# Minibinder substitutions against a Sanguibacter DUF6318 domain-containing protein

The target was a DUF6318 domain-containing protein from Sanguibacter.

Target sequence: MDNDDEAGAQAAAEYFMEVSGYAVRSQDLAEFTKLCDPESIYCSAVIEEVQADIAAGNVTVGGAKIFTTIAVDPPDEHPFYIVWGTLARTPFTVFDASGSIVDKLDGDDALDFAVAVQRQSDGQWVVRGAEAGVVQPS

Starting binder sequence: SIKEKLIELIKKAGFKNIDGYLFVNSEDFYFLYFRSSDDDDDDDYYLYLYKDGSIKIEKAKRR

The predicted pose of the binder on its target:
């Protein structure tokens, strides 16, 4: 059970990051919002980014998010797993409604990243938090 | 923000060379993971600020 839950937490974190990238590219927030605690700062930032792009008529090409898991910390006094890893983005270009480039990323620098995921009573995983630049456990 | 207040709290509590933050707003508490380098080695900590205002700091498990 515990090993299955750690694997489930890893899978949930990796899927969350993949869906985050999909939400930006597709401008479809339906699946992403199912995964998020509405109080999560990272989730809110992604939603605001997508909504701003929709309002501006911007479109993003590329920019898949690749999360590589390094370690999983199980619950303790906290009811969630912490999934430690690195996050990289593939190159992307943002076009405005006229087709002009308004943003671009040519390379990916993987950065330390952590995702807090909690298994709900119905068996679904919810992301409680996610942060870039966190120091990984030694 | 609550995250900034928690960071200020751990500095006032005497933790030094602090980095590595993960902040979670949970149902029962606010949670902050941090690392401090003010002893013989780097130590990781969990901070809990419960909604009733009580605070717990504990050393995180090492791998």
């Amino acid at each position: 059970m515990d090993n299955d839950d750690e694997a489930g937490a890893q899978a949930a974190a990796e899927y969350f990051m993949e869906v985050s990238g999909y939400a930006v590219r597709s401008q479809d927030l339906a699946e992403f919002t199912k995964l998020c605690d509405p109080e999560s700062i990272y989730c809110s930032a992604v939603i605001e980014e997508v909504q701003a792009d929709i309002a501006a008529g911007n479109v993003t090409v590329g920019g898949a998010k690749i999360f590589t898991t390094i370690a999983v910390d199980p619950p303790d006094e906290h009811p969630f797993y912490i999934v430690w890893g690195t996050l990289a983005r593939t190159p992307f270009t943002v076009f405005d409604a006229s087709g002009s480039i308004v943003d671009k990323l040519d390379g990916d620098d993987a950065l330390d990243f952590a995702v807090a995921v909690q298994r709900q009573s119905d068996g679904q995983w919810v992301v409680r938090g996610a942060e870039a630049g966190v120091v990984q456990p030694s | 923000s609550i995250k900034e207040k928690l960071i200020e709290l751990i500095k006032k509590a005497g933790f030094k060379n602090i980095d590595g933050y993960l902040f979670v707003n949970s149902e029962d508490f606010y949670f902050l993971y941090f690392r401090s380098s003010d002893d013989d080695d780097d130590d990781d900590y969990y901070l809990y600020l419960y909604k009733d205002g009580s605070i717990k700091i504990e050393k995180a498990k090492r791998r």

Every structure and binding effect described here was computed, and none was measured.

## Around target H78 and P79

Mutant 1 was S26->I + F29->I + K56->R. In the starting binder, which served as the baseline, S26 on strand 1 grazed target P79, F29 on strand 2 rested against target H78 and P79, and K56 on strand 4 formed a salt bridge with target E77. The mutant was predicted to bind about as avidly as the baseline and was not kept. I26 settled against target P79, F80 and R128, I29 only skimmed target P79, and R56 preserved the bridge. Binder N25 lost its hydrogen bond to target E39. The new packing at position 26 may have offset the losses nearby.

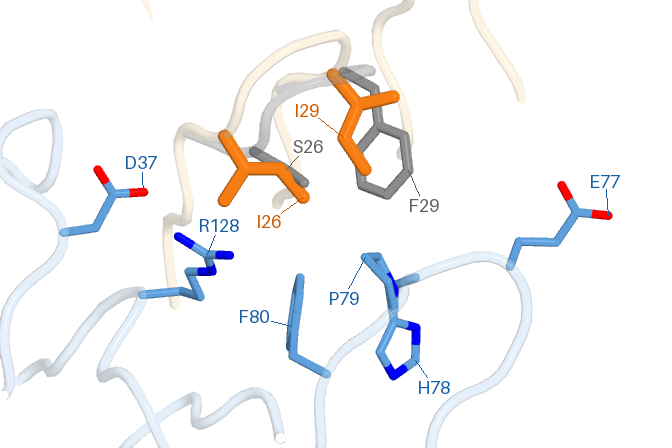
S26->I + F29->I beside target H78, P79, F80 and R128, with old side chains gray, new ones orange and target residues blue. Only one of the repeated predictions is pictured each time, with dashes for its possible hydrogen bonds; the text follows the consensus of the predictions, so the two can differ.

Mutant 2, N25->H + F29->Y, changed the strand 1 amide that hydrogen-bonded to target E39 and the ring lying on target H78 and P79. In predicted binding it was inferior to the baseline. Its placement on the target was uncertain, so no new contacts could be assigned. Histidine may have fitted the hydrogen bond poorly, or the added tyrosine hydroxyl may have lacked a partner.

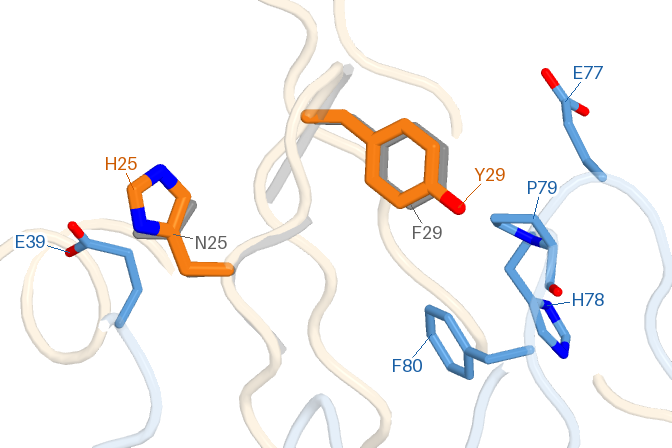
N25->H + F29->Y with target E39, H78 and P79.

Mutant 3 was Y46->F + R62->S. Binder Y46 on strand 3 leaned on target H78, while loop residue R62 brushed target S138. Computed binding stayed about where it was, and the baseline stood. F46 still met target H78, suggesting that the ring mattered more than its hydroxyl. S62 lay against target S138, and binder Y33 and A60 gained contact with target P137, although binder R35 stopped packing against target V135.

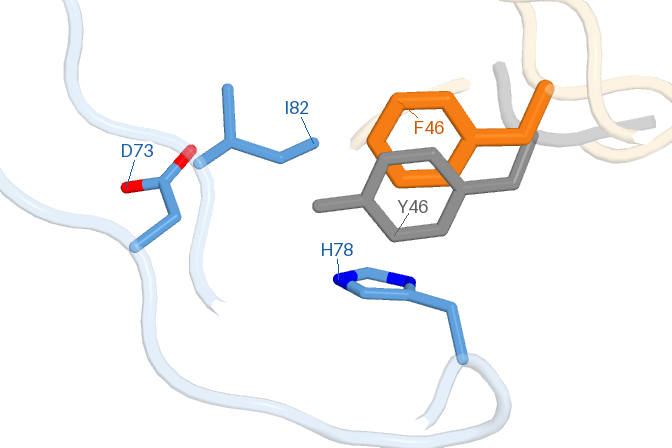
Y46->F with target D73, H78 and I82.

## Along the target's C-terminal tail

Mutant 4 was Y33->R + R63->K. Binder Y33 on strand 2 sat against target W84, and terminal R63 made a salt bridge to target D73 and a hydrogen bond to the backbone of target V72. The modelled effect on binding was neutral, so neither substitution was adopted. R33 retained contact with target W84 and hydrogen-bonded to the backbone of target V135, while K63 merely grazed target S138. Arginine's flat, charged end can lie against a tryptophan, which may explain its standing in for tyrosine.

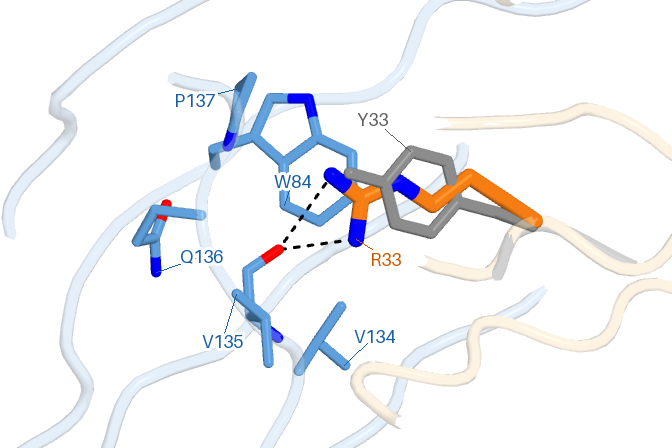
Y33->R with target W84, V135 and P137.

Mutant 5, L9->A + D19->Y, altered a helix residue with no lasting target contact and a loop residue that skimmed target V135. It was expected to grip about as tightly as the baseline, which remained in place. Neither new side chain engaged the target steadily, probably explaining the indifference. Binder N25 gained packing against target E39, while binder R35 lost its packing against target V135.

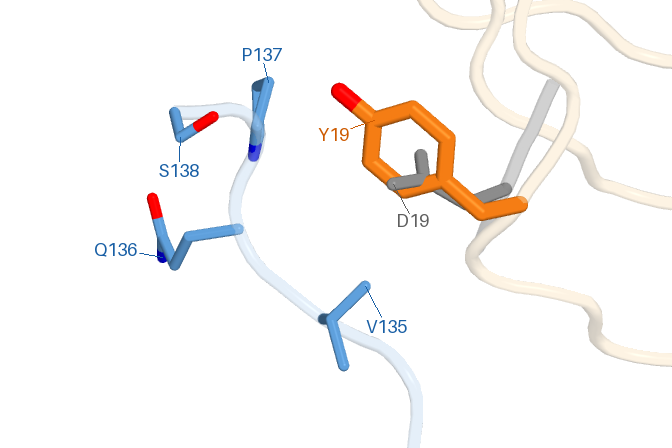
D19->Y near target V135, Q136, P137 and S138.

## The face of the binder's sheet

Mutant 6 was L22->S + Y48->N. Binder L22 on strand 1 nestled among target I82, A114 and E131. Binder Y48 on strand 3 lay against target E77 and H78, hydrogen-bonding to the latter. The model suggested that the pair hindered recognition, and it gave no reliable bound arrangement. Small polar side chains probably left exposed what the leucine and the ring had covered, though their separate costs were unknown.

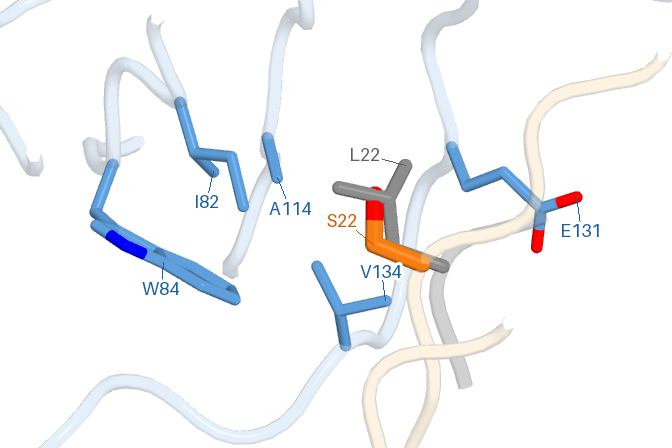
L22->S, overlaid on the baseline pose, with target I82, A114 and E131.

Mutant 7 was V24->A + R62->E. Binder V24 on strand 1 pressed against target F80 and R128, and R62 lightly touched target S138. The mutant was predicted to bind more avidly and became the baseline. A24 kept both neighbours, and binder N25 gained a backbone-to-backbone hydrogen bond with target R128. Binder K3 now reached target I41, and binder S26 packed against target P79. Because E62 had no steady contact, the likelier explanation was that alanine let strand 1 approach more closely, but the substitutions were not separated.

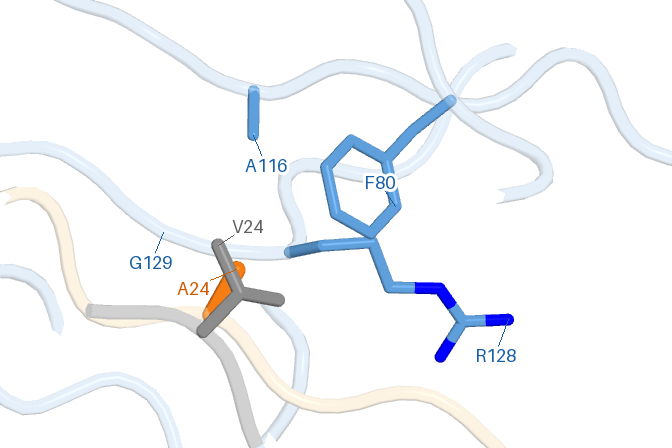
V24->A with target F80, A116, R128 and G129.

Mutant 8, R35->Q + Y46->F, replaced the strand 2 arginine that hydrogen-bonded to the backbone of target Q136, along with the tyrosine beside target H78. In modelled binding, this made the binder inferior to the baseline. Q35 only brushed target V135, F46 stayed on target H78, and binder R63 gained contacts with target D73 and Q136. Since Y46->F had been tolerated in mutant 3, the shorter glutamine's lost hydrogen bond was the more plausible cause.

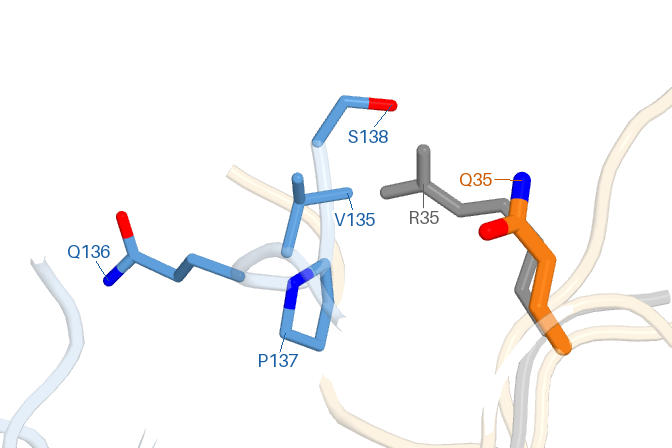
R35->Q with target V135, Q136 and P137.

Mutant 9 was L22->R + Y30->H + Y33->W. Binder L22 contacted target I82, A114, A130 and E131, and Y30 on strand 2 grazed target E39. Binder Y33 lay against target W84, V134 and P137 and hydrogen-bonded to the backbone of target V135. Predicted binding got far worse, with no dependable picture of the complex. A long, charged arginine may have suited the largely nonpolar site at position 22 poorly, despite target E131 nearby. Tryptophan could also have crowded the tail.

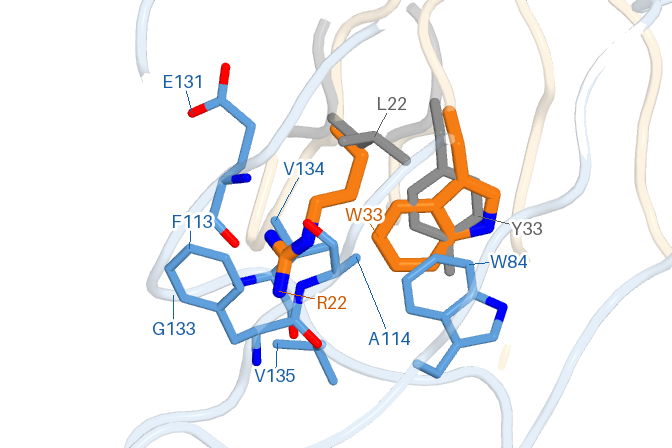
L22->R + Y33->W, overlaid on the baseline pose, with target W84, A114, E131 and V135.

## The target's acidic loop and neighbouring hydrophobic patch

Mutant 10 was Y21->P + E58->K + A60->V. In the binder's loops, Y21 skimmed target E131 and V134, and A60 had no steady partner. Binder E58 on strand 4 sat near the like charges of target D76 and E77. The computed effect was a large improvement, and all three substitutions entered the baseline. K58 formed salt bridges with both acids, whereas P21 remained marginal and V60 made no lasting contact. Binder Y46 gained packing against target D76 and binder R63 bridged to target D73, while binder Y33 lost target V134. Turning repulsion into attraction was the clearest explanation, although loop stiffening by proline could have contributed.

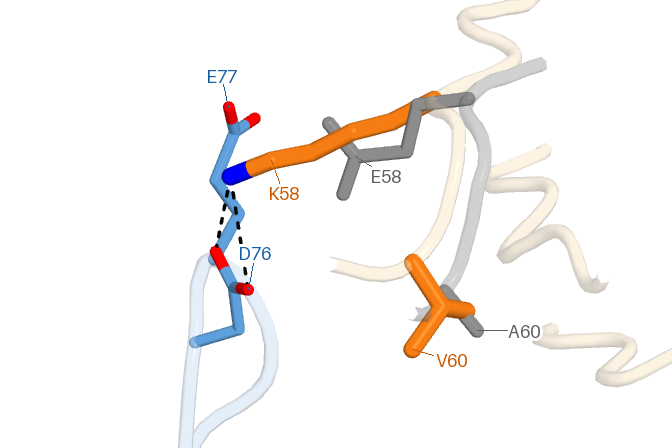
E58->K + A60->V with target D76 and E77.

Mutant 11 was A24->M + F31->I + D44->G. Binder A24 faced target F80 and R128, F31 on strand 2 fitted against target H78, F80 and I82, and D44 on strand 3 brushed target P137 and S138. With these substitutions, the binder was expected to grip far more loosely than the baseline, and it could not be positioned with confidence. Methionine may have pushed strand 1 away, isoleucine may have underfilled the ring's site, and glycine may have loosened strand 3.

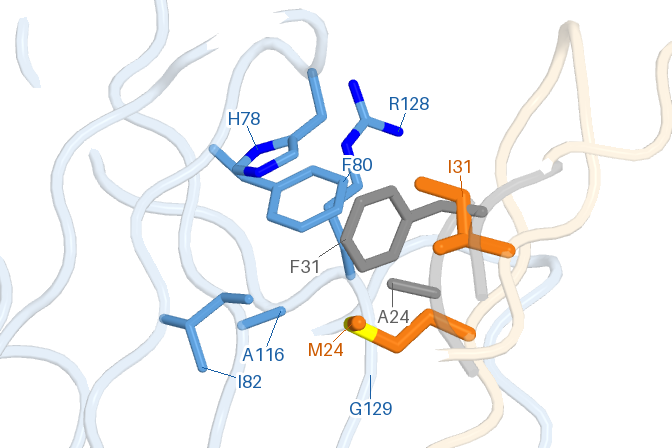
A24->M + F31->I with target H78, F80, I82 and R128.

Mutant 12 was F23->Y + F29->W + F31->V. Binder F23 on strand 1 made glancing contact with target I41 and R128 through E131, while binder F29 and F31 together covered target H78, P79, F80 and I82. The model suggested that the combination severely hindered recognition, leaving the bound geometry unresolved. As in mutant 11, a smaller branched residue had replaced F31, which pointed to a need for its ring without isolating that effect.

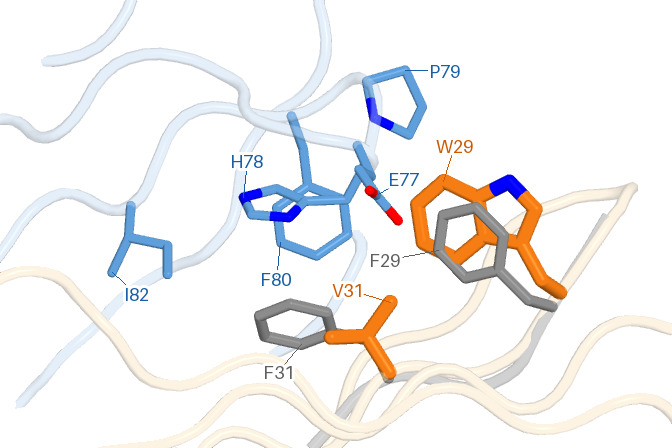
F29->W + F31->V with target H78, P79, F80 and I82.

## The rim of the interface

Mutant 13, E27->D + D44->P, changed a loop residue lacking steady target contact and the aspartate that grazed target P137 and S138. It was predicted to bind more avidly than the baseline, and both substitutions were carried forward. P44 rested on target P137, and D27 just reached target R128. Binder Y33 gained packing against target Q136, and binder E62 hydrogen-bonded to the side chain and backbone of target S138. Nonpolar contact between the two prolines may have helped seat the tail, though D27 might also have played a part.

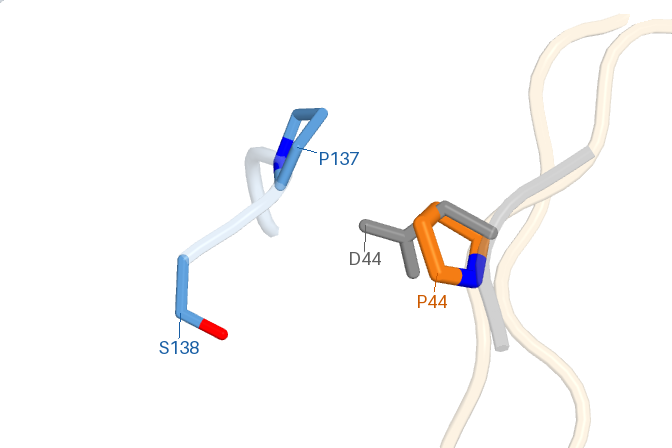
D44->P with target P137 and S138.

Mutant 14, F29->Y + K56->R, altered the ring on target H78 and P79 and the lysine paired with target E77. In predicted binding it was far inferior to the baseline. R56 kept the salt bridge, but Y29 only skimmed target E77, H78 and P79. Binder F31 lost target I82 and binder Y33 lost target V135, despite gains elsewhere such as a bridge from binder D27 to target R128. K56->R had been tolerated in mutant 1, whereas both mutants carrying Y29 fared poorly, so the hydroxyl may have disturbed how the sheet sat.

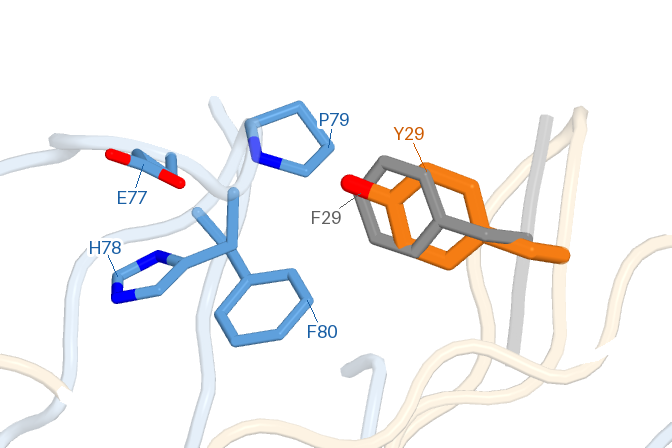
F29->Y with target E77, H78, P79 and F80.

Mutant 15 was G20->L + E62->Y. Binder loop residue G20 lightly touched target G133, V134 and V135, and E62 hydrogen-bonded to target S138. Computed binding got much worse. L20 remained in slight contact, while Y62 hydrogen-bonded to target D73 and lay against target Q136 and P137. Binder R35 gained target P137, but binder Y33 lost its hold on target V135 and Q136, including the backbone hydrogen bond. Added bulk at either position may have displaced the tail, or the loop may have needed glycine's flexibility.

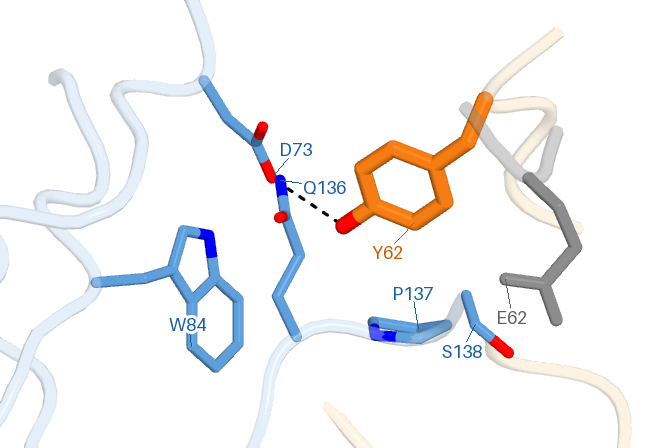
E62->Y with target D73, Q136, P137 and S138.

Mutant 16, D19->E + F29->N, changed the loop aspartate that skimmed target V135 and the phenylalanine covering target H78 and P79. Judged against the baseline, the predicted effect was a large reduction in binding, and no trustworthy pose emerged. Position 19 had accepted tyrosine earlier, so the loss of nonpolar surface at position 29 was the likelier cause.

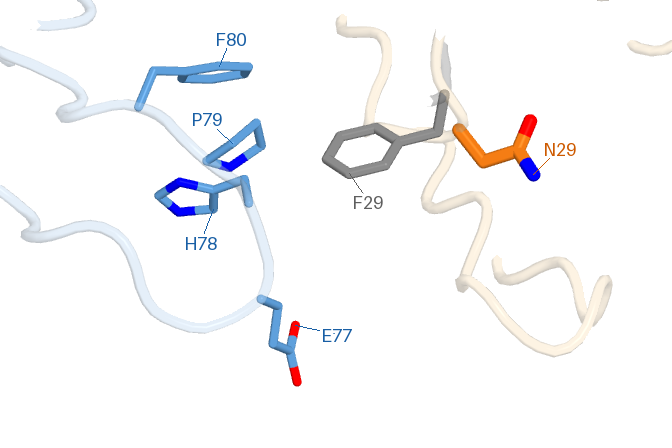
F29->N with target E77, H78, P79 and F80.

## The whole interface

The best design was mutant 13, which differed from the start by Y21->P + V24->A + E27->D + D44->P + E58->K + A60->V + R62->E. It was predicted to bind far better than the starting binder, and its interface was modelled with confidence.

Final binder sequence: SIKEKLIELIKKAGFKNIDGPLFANSDDFYFLYFRSSDDDDDDPYYLYLYKDGSIKIKKVKER

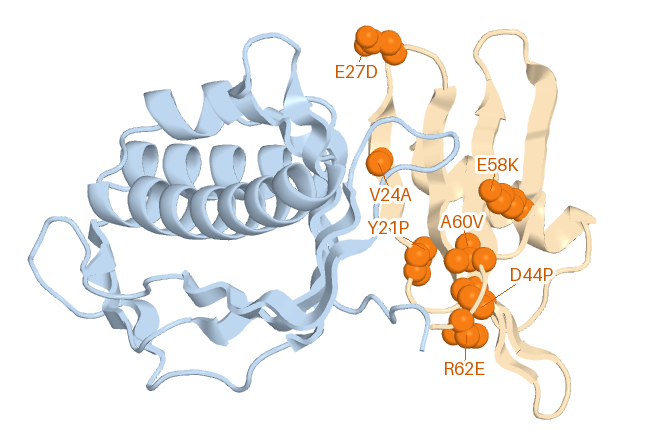
The final complex, with the target pale blue, the binder pale orange and side chains that differ from the start as orange spheres.

The predictions favored a nonpolar centre on the binder's sheet, with L22 against target I82 and A114, F31 against target H78, F80 and I82, and F29 against target H78 and P79. Beside these, a small alanine at position 24 accompanied a backbone hydrogen bond from binder N25 to target R128.

Around that centre, they favored aromatic rings at binder positions 46 and 48 beside target H78, and positive side chains at 56 and 58 facing target E77 and D76. Binder K3 and R63 added salt bridges to target E131 and D73, respectively. The target's tail was held by hydrogen bonds from binder Y33, R35, E62 and R63, together with packing from P44.

The predictions argued against polar or charged residues at binder position 22, a long side chain at 24, smaller branched residues at 31, glutamine at 35, asparagine at 48, an acid at 58, and leucine at 20 paired with tyrosine at 62. At position 29, isoleucine was tolerated alongside I26, but tyrosine, tryptophan and asparagine appeared only in mutants predicted to bind more weakly. Because every mutant combined substitutions, each of these single-position preferences remained an inference.